Client: What is the target?

Consultant: It is the R subunit of a bacterial type III restriction endonuclease, possibly just one domain of it.

Target sequence: MDSWLKSAPQRYYAIEYAWKKGEHPKRGEFSPDFFIKKGDMIYVVEIKDDSEIADPSPENLKKFEYAQAHFARLNQWLRNTGLPTQYQHNWLSPKSYNPFFQMLREDKARGFRSELDVVLQPVAVSTHGDERASK

Client: And the site? My binder is a nanobody, starting from this sequence: QVQLQESGGGLVQPGGSLRLSCAASGSISDMDPVGWYRQAPGKQREPVAISPVPFITDYAEPVKGRFTISRDNAQNKVYLQMNSLKPEDTAVYYCWLLDFLDLEASWGQGTQVTVSS

Here is the predicted structure of the unmutated complex.
């Protein structure tokens, strides 16, 4: 399984991989492929083909939008606990594997956005519409 | 919605240990964050520990090194091992579980821990 995972830091990477069998949410249309802990961050990773960079499907655009909103609400709930644990959601394609995992090893992946994360990001052209911050 | 029930509280002398248990009425997913809060009389609830996913834990500063959260998802249980107890640890302790997908929190009824000489 997953040749690319074997090149990561062994012990930490193995633990993350073991519970990536994230279960089938009754409600969600996203099912993350991996959870990766580094420092206070839990990186939630979805794997897609490079073709989504050039031609994102409408379904994946919608799914990405839902996932981002979901993790924003989850992080707000966690901030209210007073503990520093936070989630970061990333979609990766092969072009981003090396940059992401190198930055992760260096503990610099906070705020990382893959090419796919950028392309799938709904451009929230927030012109003063309903921007109910769910912080 | 999952129901949670704490047990294992009681009266203990300073320096003693207690292990709290939290039984869930349904399944705890590996993705569901679990944790403990405590509340002393007249104070706001404060965090104690979190396990956002299996084998990963974090702790509030006053309890680091003394308390250990663990989870047994196969038995639908969460634990808090409390060592080197101090009078300031006296509180009602609540376990909680957050359903990862729908973000609904479940909260136990609490168990009293009293640390007194």

Consultant: The site spans a helix, nearby strands and adjoining loops. Numbering runs sequentially along each chain, with no antibody scheme. Every structure and binding effect here is computed, not measured. Each candidate carries replacements in the parent, the best binder so far.

Client: If the D58→S/L101→F candidate were made, would it lose grip on the target?

Consultant: No, its predicted grip tightens, and it becomes the parent. In CDR2, D58 sat near target D40; serine removes that like-charge pairing and only grazes target T85. In CDR3, leucine lay against target P25, while the larger phenylalanine also reaches H24 and R27. Binder P52 gains a backbone hydrogen bond to target Y87. Either replacement could be responsible.

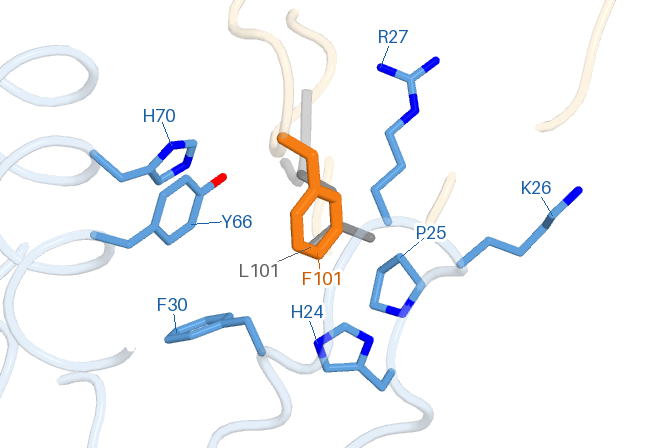
L101→F near target H24, P25 and R27, with the old side chain gray, the new one orange and target residues blue, as in all close-ups. In every panel, a dashed line is a polar contact in that particular model; the description keeps to bonds found in a majority of the models.

Client: Would P33→L/P52→R/V53→G/I56→V be a step backward?

Consultant: No, a predicted step forward, so this is the new parent. The pose shifts. In CDR1, proline hardly reached target Y87, whereas L33 nestles against the hydrophobic target L78 and L83. In CDR2, R52 gives up proline's contacts with target I42 and Y87 but hydrogen-bonds to T85, despite the like charge of target K37 nearby. G53 loses valine's contact with target F35, and position 56 moves from target K37 to P84. Binder S58 now hydrogen-bonds to the target backbone. The credit cannot be divided.

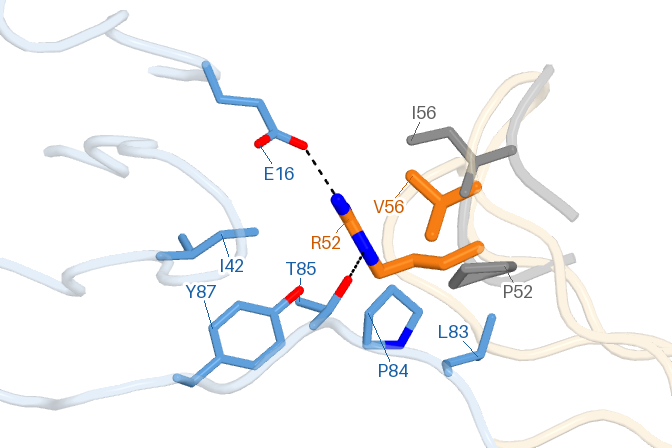
P52→R and I56→V near target I42, P84 and T85, with the old binder laid onto the new pose.

Client: Assess whether R52→L/P54→L/S58→D/F101→L is likely to gain or lose affinity.

Consultant: It is predicted to lose a great deal, so the parent stays. The pose shifts, and L52 trades the hydrogen bond to target T85 for packing that includes I42, L78 and Y87. D58 bonds to target T85 instead of the backbone at T81 and G82. Position 54 makes no steady contact either way, and L101 meets target I15, where phenylalanine skimmed F30 and H70. Losing the original CDR2 hydrogen bonds may outweigh the new contacts.

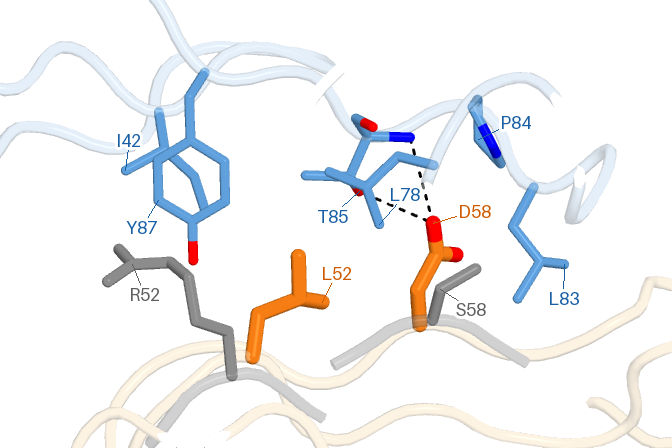
R52→L and S58→D near target I42, P84 and T85, with the old binder laid onto the new pose.

Client: Is binding impaired by S51→G/D99→K/F101→Y/L103→Y?

Consultant: Yes, severely in the prediction, and no reliable pose emerges. In the parent, CDR3's L103 rests on target H70, R73 and L74, where tyrosine may be too bulky. The other replaced residues make little or no contact, so the cause is uncertain.

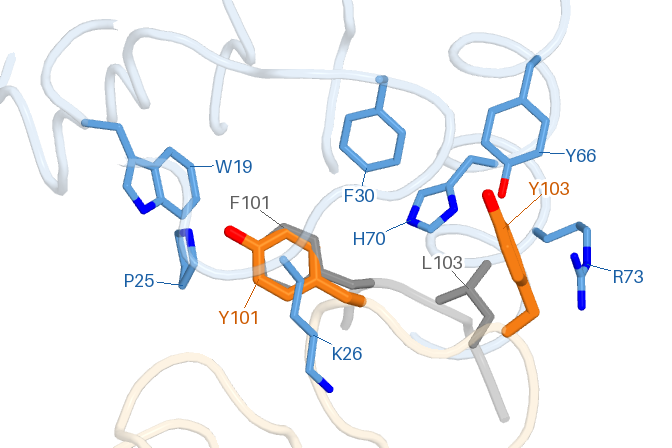
L103→Y and F101→Y overlaid on the parent's pose, near target F30, H70 and R73.

Client: How would S51→M/S58→F/D102→H/A105→V change the interaction?

Consultant: It is expected to weaken it greatly, leaving the placement uncertain. Phenylalanine lacks the hydroxyl with which S58 can bond to the target backbone, and valine adds bulk where CDR3's A105 meets target W77. Binder S51 and D102 only brush the target.

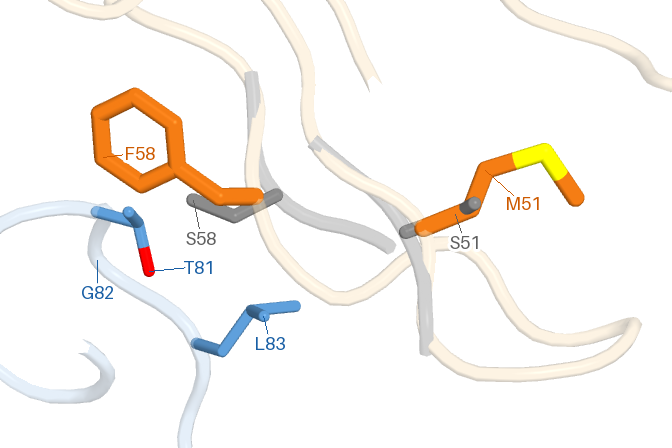
S58→F and S51→M overlaid on the parent's pose, beside target T81, G82 and L83.

Client: If I50→V/F100→I were made, would it lose grip?

Consultant: Yes, its modelled grip loosens. In CDR2, V50 still touches target T81 and L83, as isoleucine did. In CDR3, I100 keeps the backbone hydrogen bond to target H70 and the packing against L74 and Y87, but loses F35 and F71. That suggests this aromatic pocket needs the ring's reach, although the replacements are not tested separately.

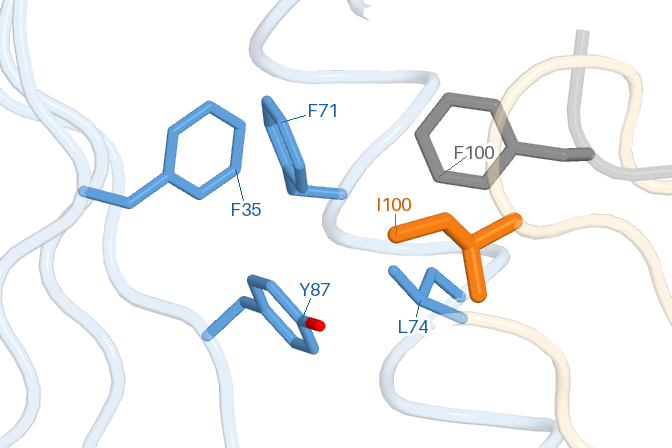
F100→I among target F35, F71, L74 and Y87.

Client: Would L33→Y/L98→F be a step backward?

Consultant: No, the prediction is more like standing still, and the parent is kept. Y33 retains target L78 and L83, adds W77 and hydrogen-bonds to Y87. In CDR3, F98 adds target L74 to leucine's contact with W77. But the pose shifts: binder P47 and I50 leave target T81, and binder D30 nears the similarly charged target E16. Gains and losses may cancel.

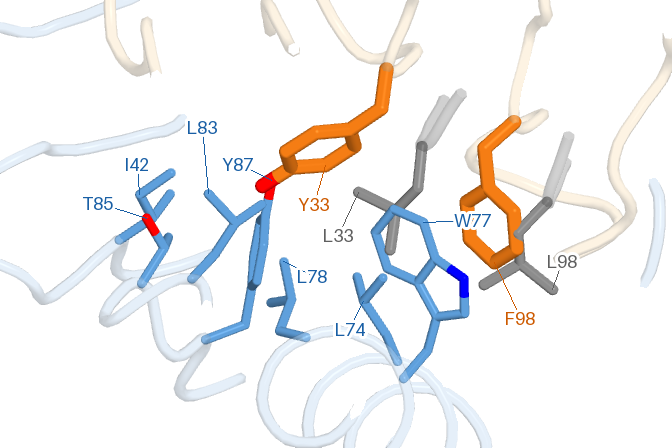
L33→Y and L98→F near target L74, W77, L78 and Y87.

Client: Is S51→R/V56→L/D99→E/L103→I likely to gain or lose affinity?

Consultant: A heavy loss is predicted, with no trustworthy pose. Even modest changes of shape might disturb V56 against target P84, or L103 against the target helix. Arginine also brings bulk and charge to position 51, which lies just off target L83.

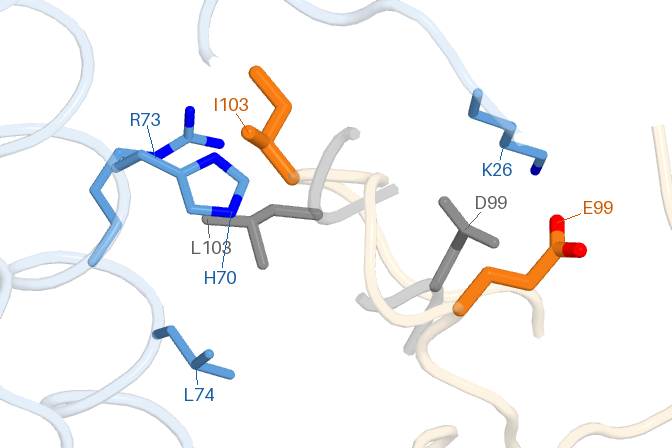
L103→I and D99→E overlaid on the parent's pose, near target K26, H70, R73 and L74.

Client: Is binding impaired by M31→L/L33→I/I50→L/F100→R?

Consultant: Yes, the computed impairment is large, and the binder cannot be placed with confidence. Arginine would put a charge into the hydrophobic pocket that F100 fills, making it the obvious suspect. However, the other replacements reshape contacts with target F35, L78, T81 and L83.

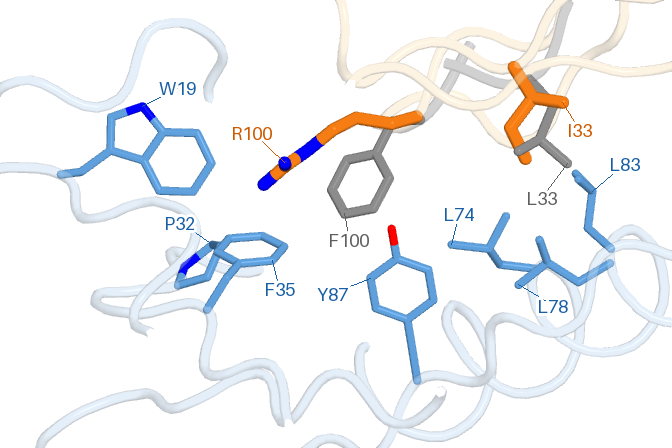
F100→R and L33→I overlaid on the parent's pose, near target F35, L74, L78 and Y87.

Client: How would R52→P/F101→L change the interaction?

Consultant: It is predicted to weaken it. Both restore starting residues. P52 touches target I42 but loses arginine's hydrogen bond to T85, while L101, like phenylalanine, only skims target H70. As the pose shifts, binder L33 leaves target L83, V56 leaves P84, and S58 loses its bond to G82. R52 may help hold that arrangement together.

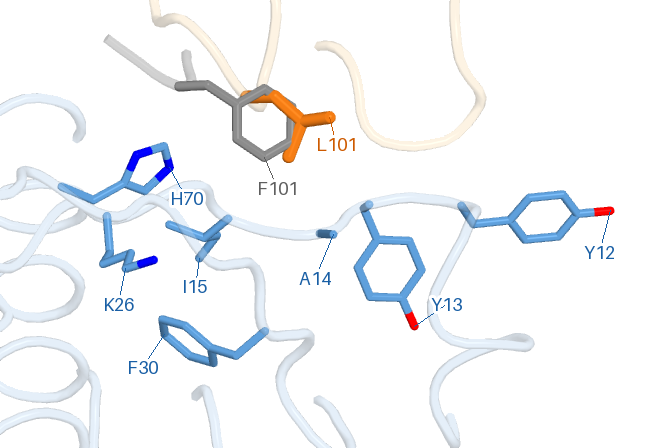
F101→L near target I15, F30 and H70.

Client: If L98→F/F101→I were made, would it lose grip?

Consultant: Yes, its predicted grip loosens drastically, and no dependable pose remains. F98, beside target W77, was tolerated together with Y33, so it may need that partner. Alternatively, F101 matters more than its faint contacts suggest.

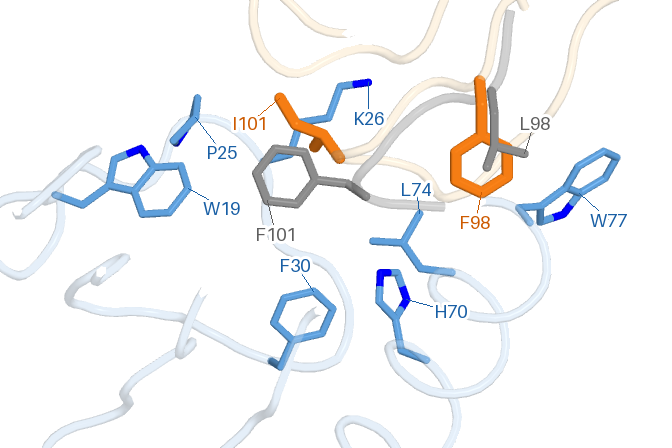
F101→I and L98→F overlaid on the parent's pose, near target F30, H70 and W77.

Client: Would L33→P/I50→S/D99→S/F101→Y be a step backward?

Consultant: Yes, predicted binding worsens sharply, without a settled pose. Proline and serine strip hydrophobic bulk from positions 33 and 50, which both cover target L83. That is a plausible cause, though the CDR3 replacements may contribute.

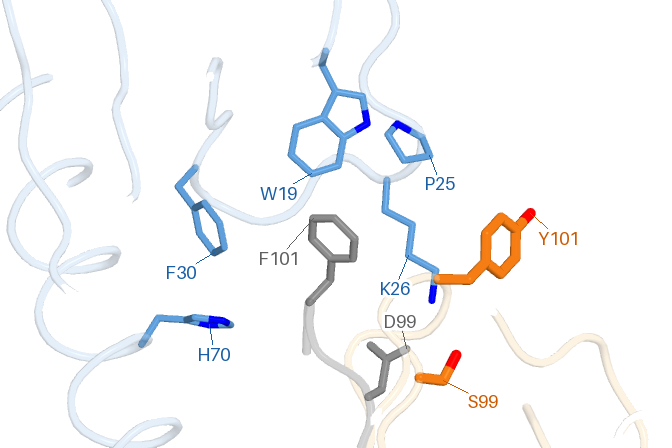
F101→Y and D99→S overlaid on the parent's pose, near target K26, F30 and H70.

Client: Assess S51→N/L103→M for a gain or loss of affinity.

Consultant: Expect a large loss; the pose is unresolved. Flexible methionine may fit target H70, R73 and L74 less well than leucine. S51 has little target contact but might support the shape of CDR2.

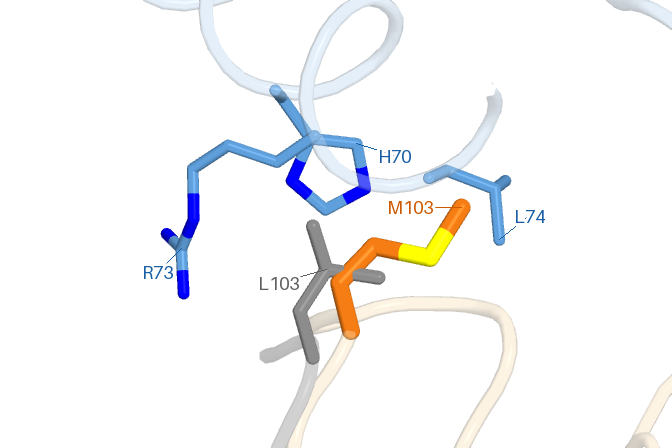
L103→M overlaid on the parent's pose, against target H70, R73 and L74.

Client: Is binding impaired by R52→K/L98→F?

Consultant: Yes, badly, according to a prediction that finds no firm pose. Lysine keeps the positive charge but may not reproduce arginine's hydrogen bond to target T85. F98 again enlarges the side chain at target W77 without Y33, so neither can be blamed alone.

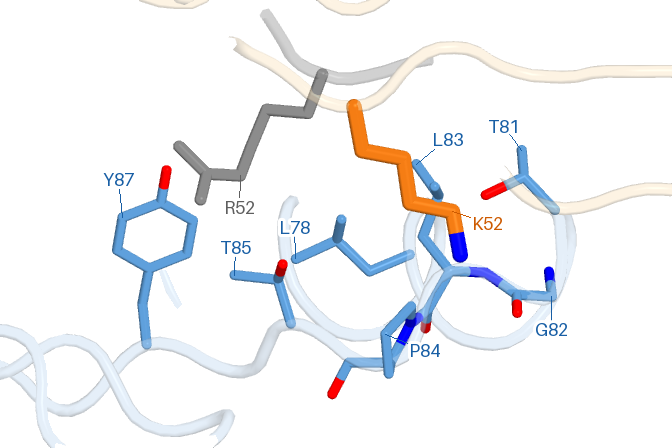
R52→K overlaid on the parent's pose, near target P84, T85 and Y87.

Client: How would S58→N/F100→Q change the interaction?

Consultant: It would weaken it substantially in the prediction, with no convincing placement. Polar glutamine seems a poor substitute for a ring among the target's aromatics, and asparagine may be too long for serine's bonds to the target backbone.

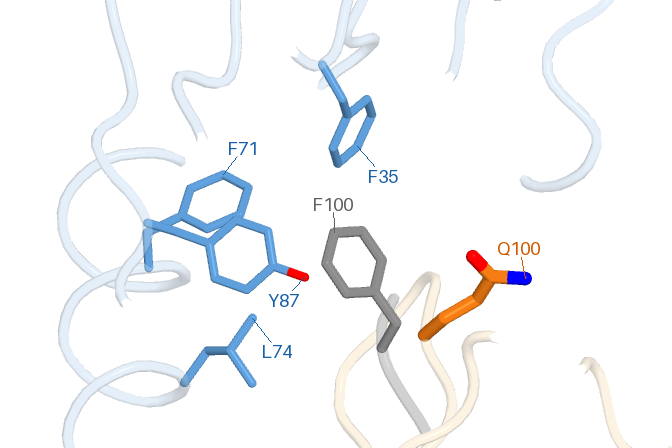
F100→Q overlaid on the parent's pose, among target F35, F71, L74 and Y87.

Client: If R52→L/F100→D/F101→A/A105→D were made, would it lose grip?

Consultant: Yes, its expected grip is far looser and its pose doubtful. Leucine cannot make arginine's bond to target T85, and the aspartates would bring charge to the aromatic pocket and to target W77. A101 also removes a ring. Several causes are plausible.

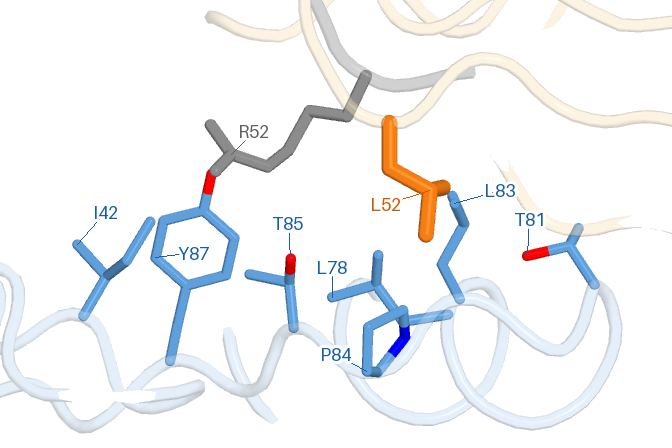
R52→L overlaid on the parent's pose, near target I42, L78, T85 and Y87.

Client: Would T57→K/A105→D be a step backward?

Consultant: Yes, computed binding worsens greatly, and the pose is unclear. Aspartate probably suits the face of target W77 less well than small, nonpolar alanine. Lysine also adds charge in CDR2, where T57 just grazes target L83.

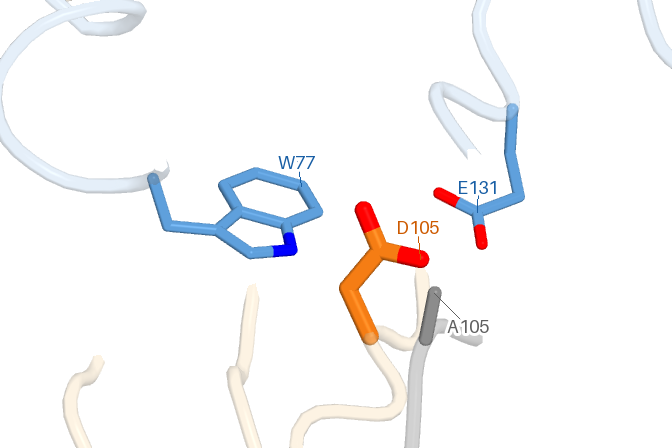
A105→D near target W77 and E131.

Client: Is S51→F/L98→E likely to gain or lose affinity?

Consultant: The predicted loss is large, with no credible pose. Glutamate replaces leucine's hydrophobic contact with target W77 by a charge that would be costly to bury. Phenylalanine may also crowd position 51, near target L83.

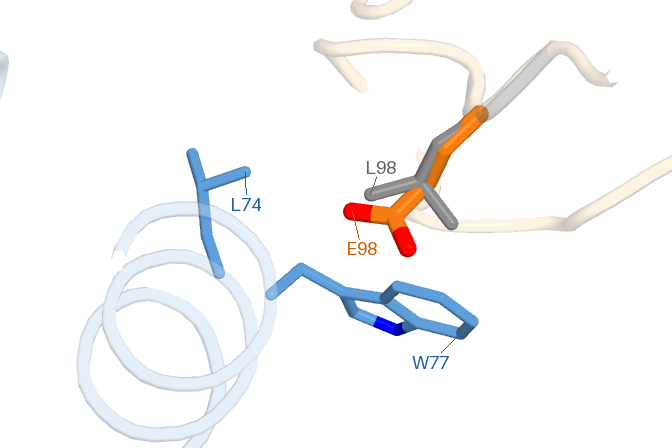
L98→E overlaid on the parent's pose, beside target L74 and W77.

Client: Which design is best overall?

Consultant: The second candidate, which carries P33→L/P52→R/V53→G/I56→V/D58→S/L101→F relative to the start. It is predicted to bind far better than the starting nanobody, and its modelled interface is moderately confident.

Final sequence: QVQLQESGGGLVQPGGSLRLSCAASGSISDMDLVGWYRQAPGKQREPVAISRGPFVTSYAEPVKGRFTISRDNAQNKVYLQMNSLKPEDTAVYYCWLLDFFDLEASWGQGTQVTVSS

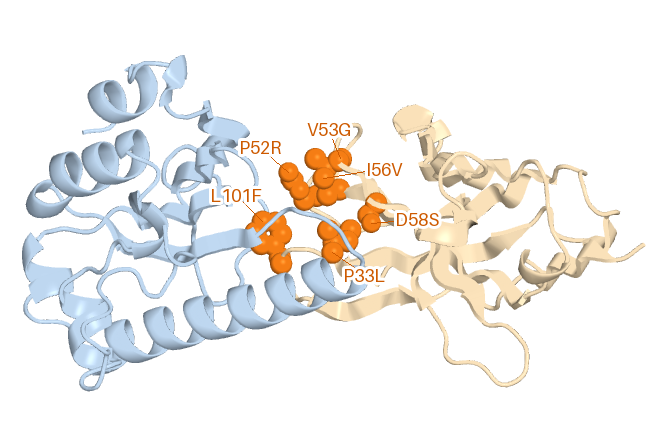
The whole final complex, with the target pale blue, the binder pale orange and side chains that differ from the start as orange spheres.

Client: So what does this target want from a binder?

Consultant: The predictions favor a hydrophobic core with a few polar anchors. Binder position 100 seems to need an aromatic ring for target F35, F71, L74 and Y87, with M31 also covering F35. Binder L103 suits the target helix, while W96, L98 and small A105 provide nonpolar cover for target W77. Binder L33 and I50 supply hydrophobic bulk around target L83, and V56 rests on P84. The favored anchors are arginine at binder position 52, for target T85, and serine at 58, for the target backbone at T81 and G82.

The predictions disfavor charged or polar side chains in the aromatic pocket, acids against target W77, and loss of those anchors. Extra bulk brings no assured gain. Every candidate that replaces binder S51 or F101 also fares worse, which their sparse contacts do not explain. Because replacements always come in groups, these preferences remain inferences.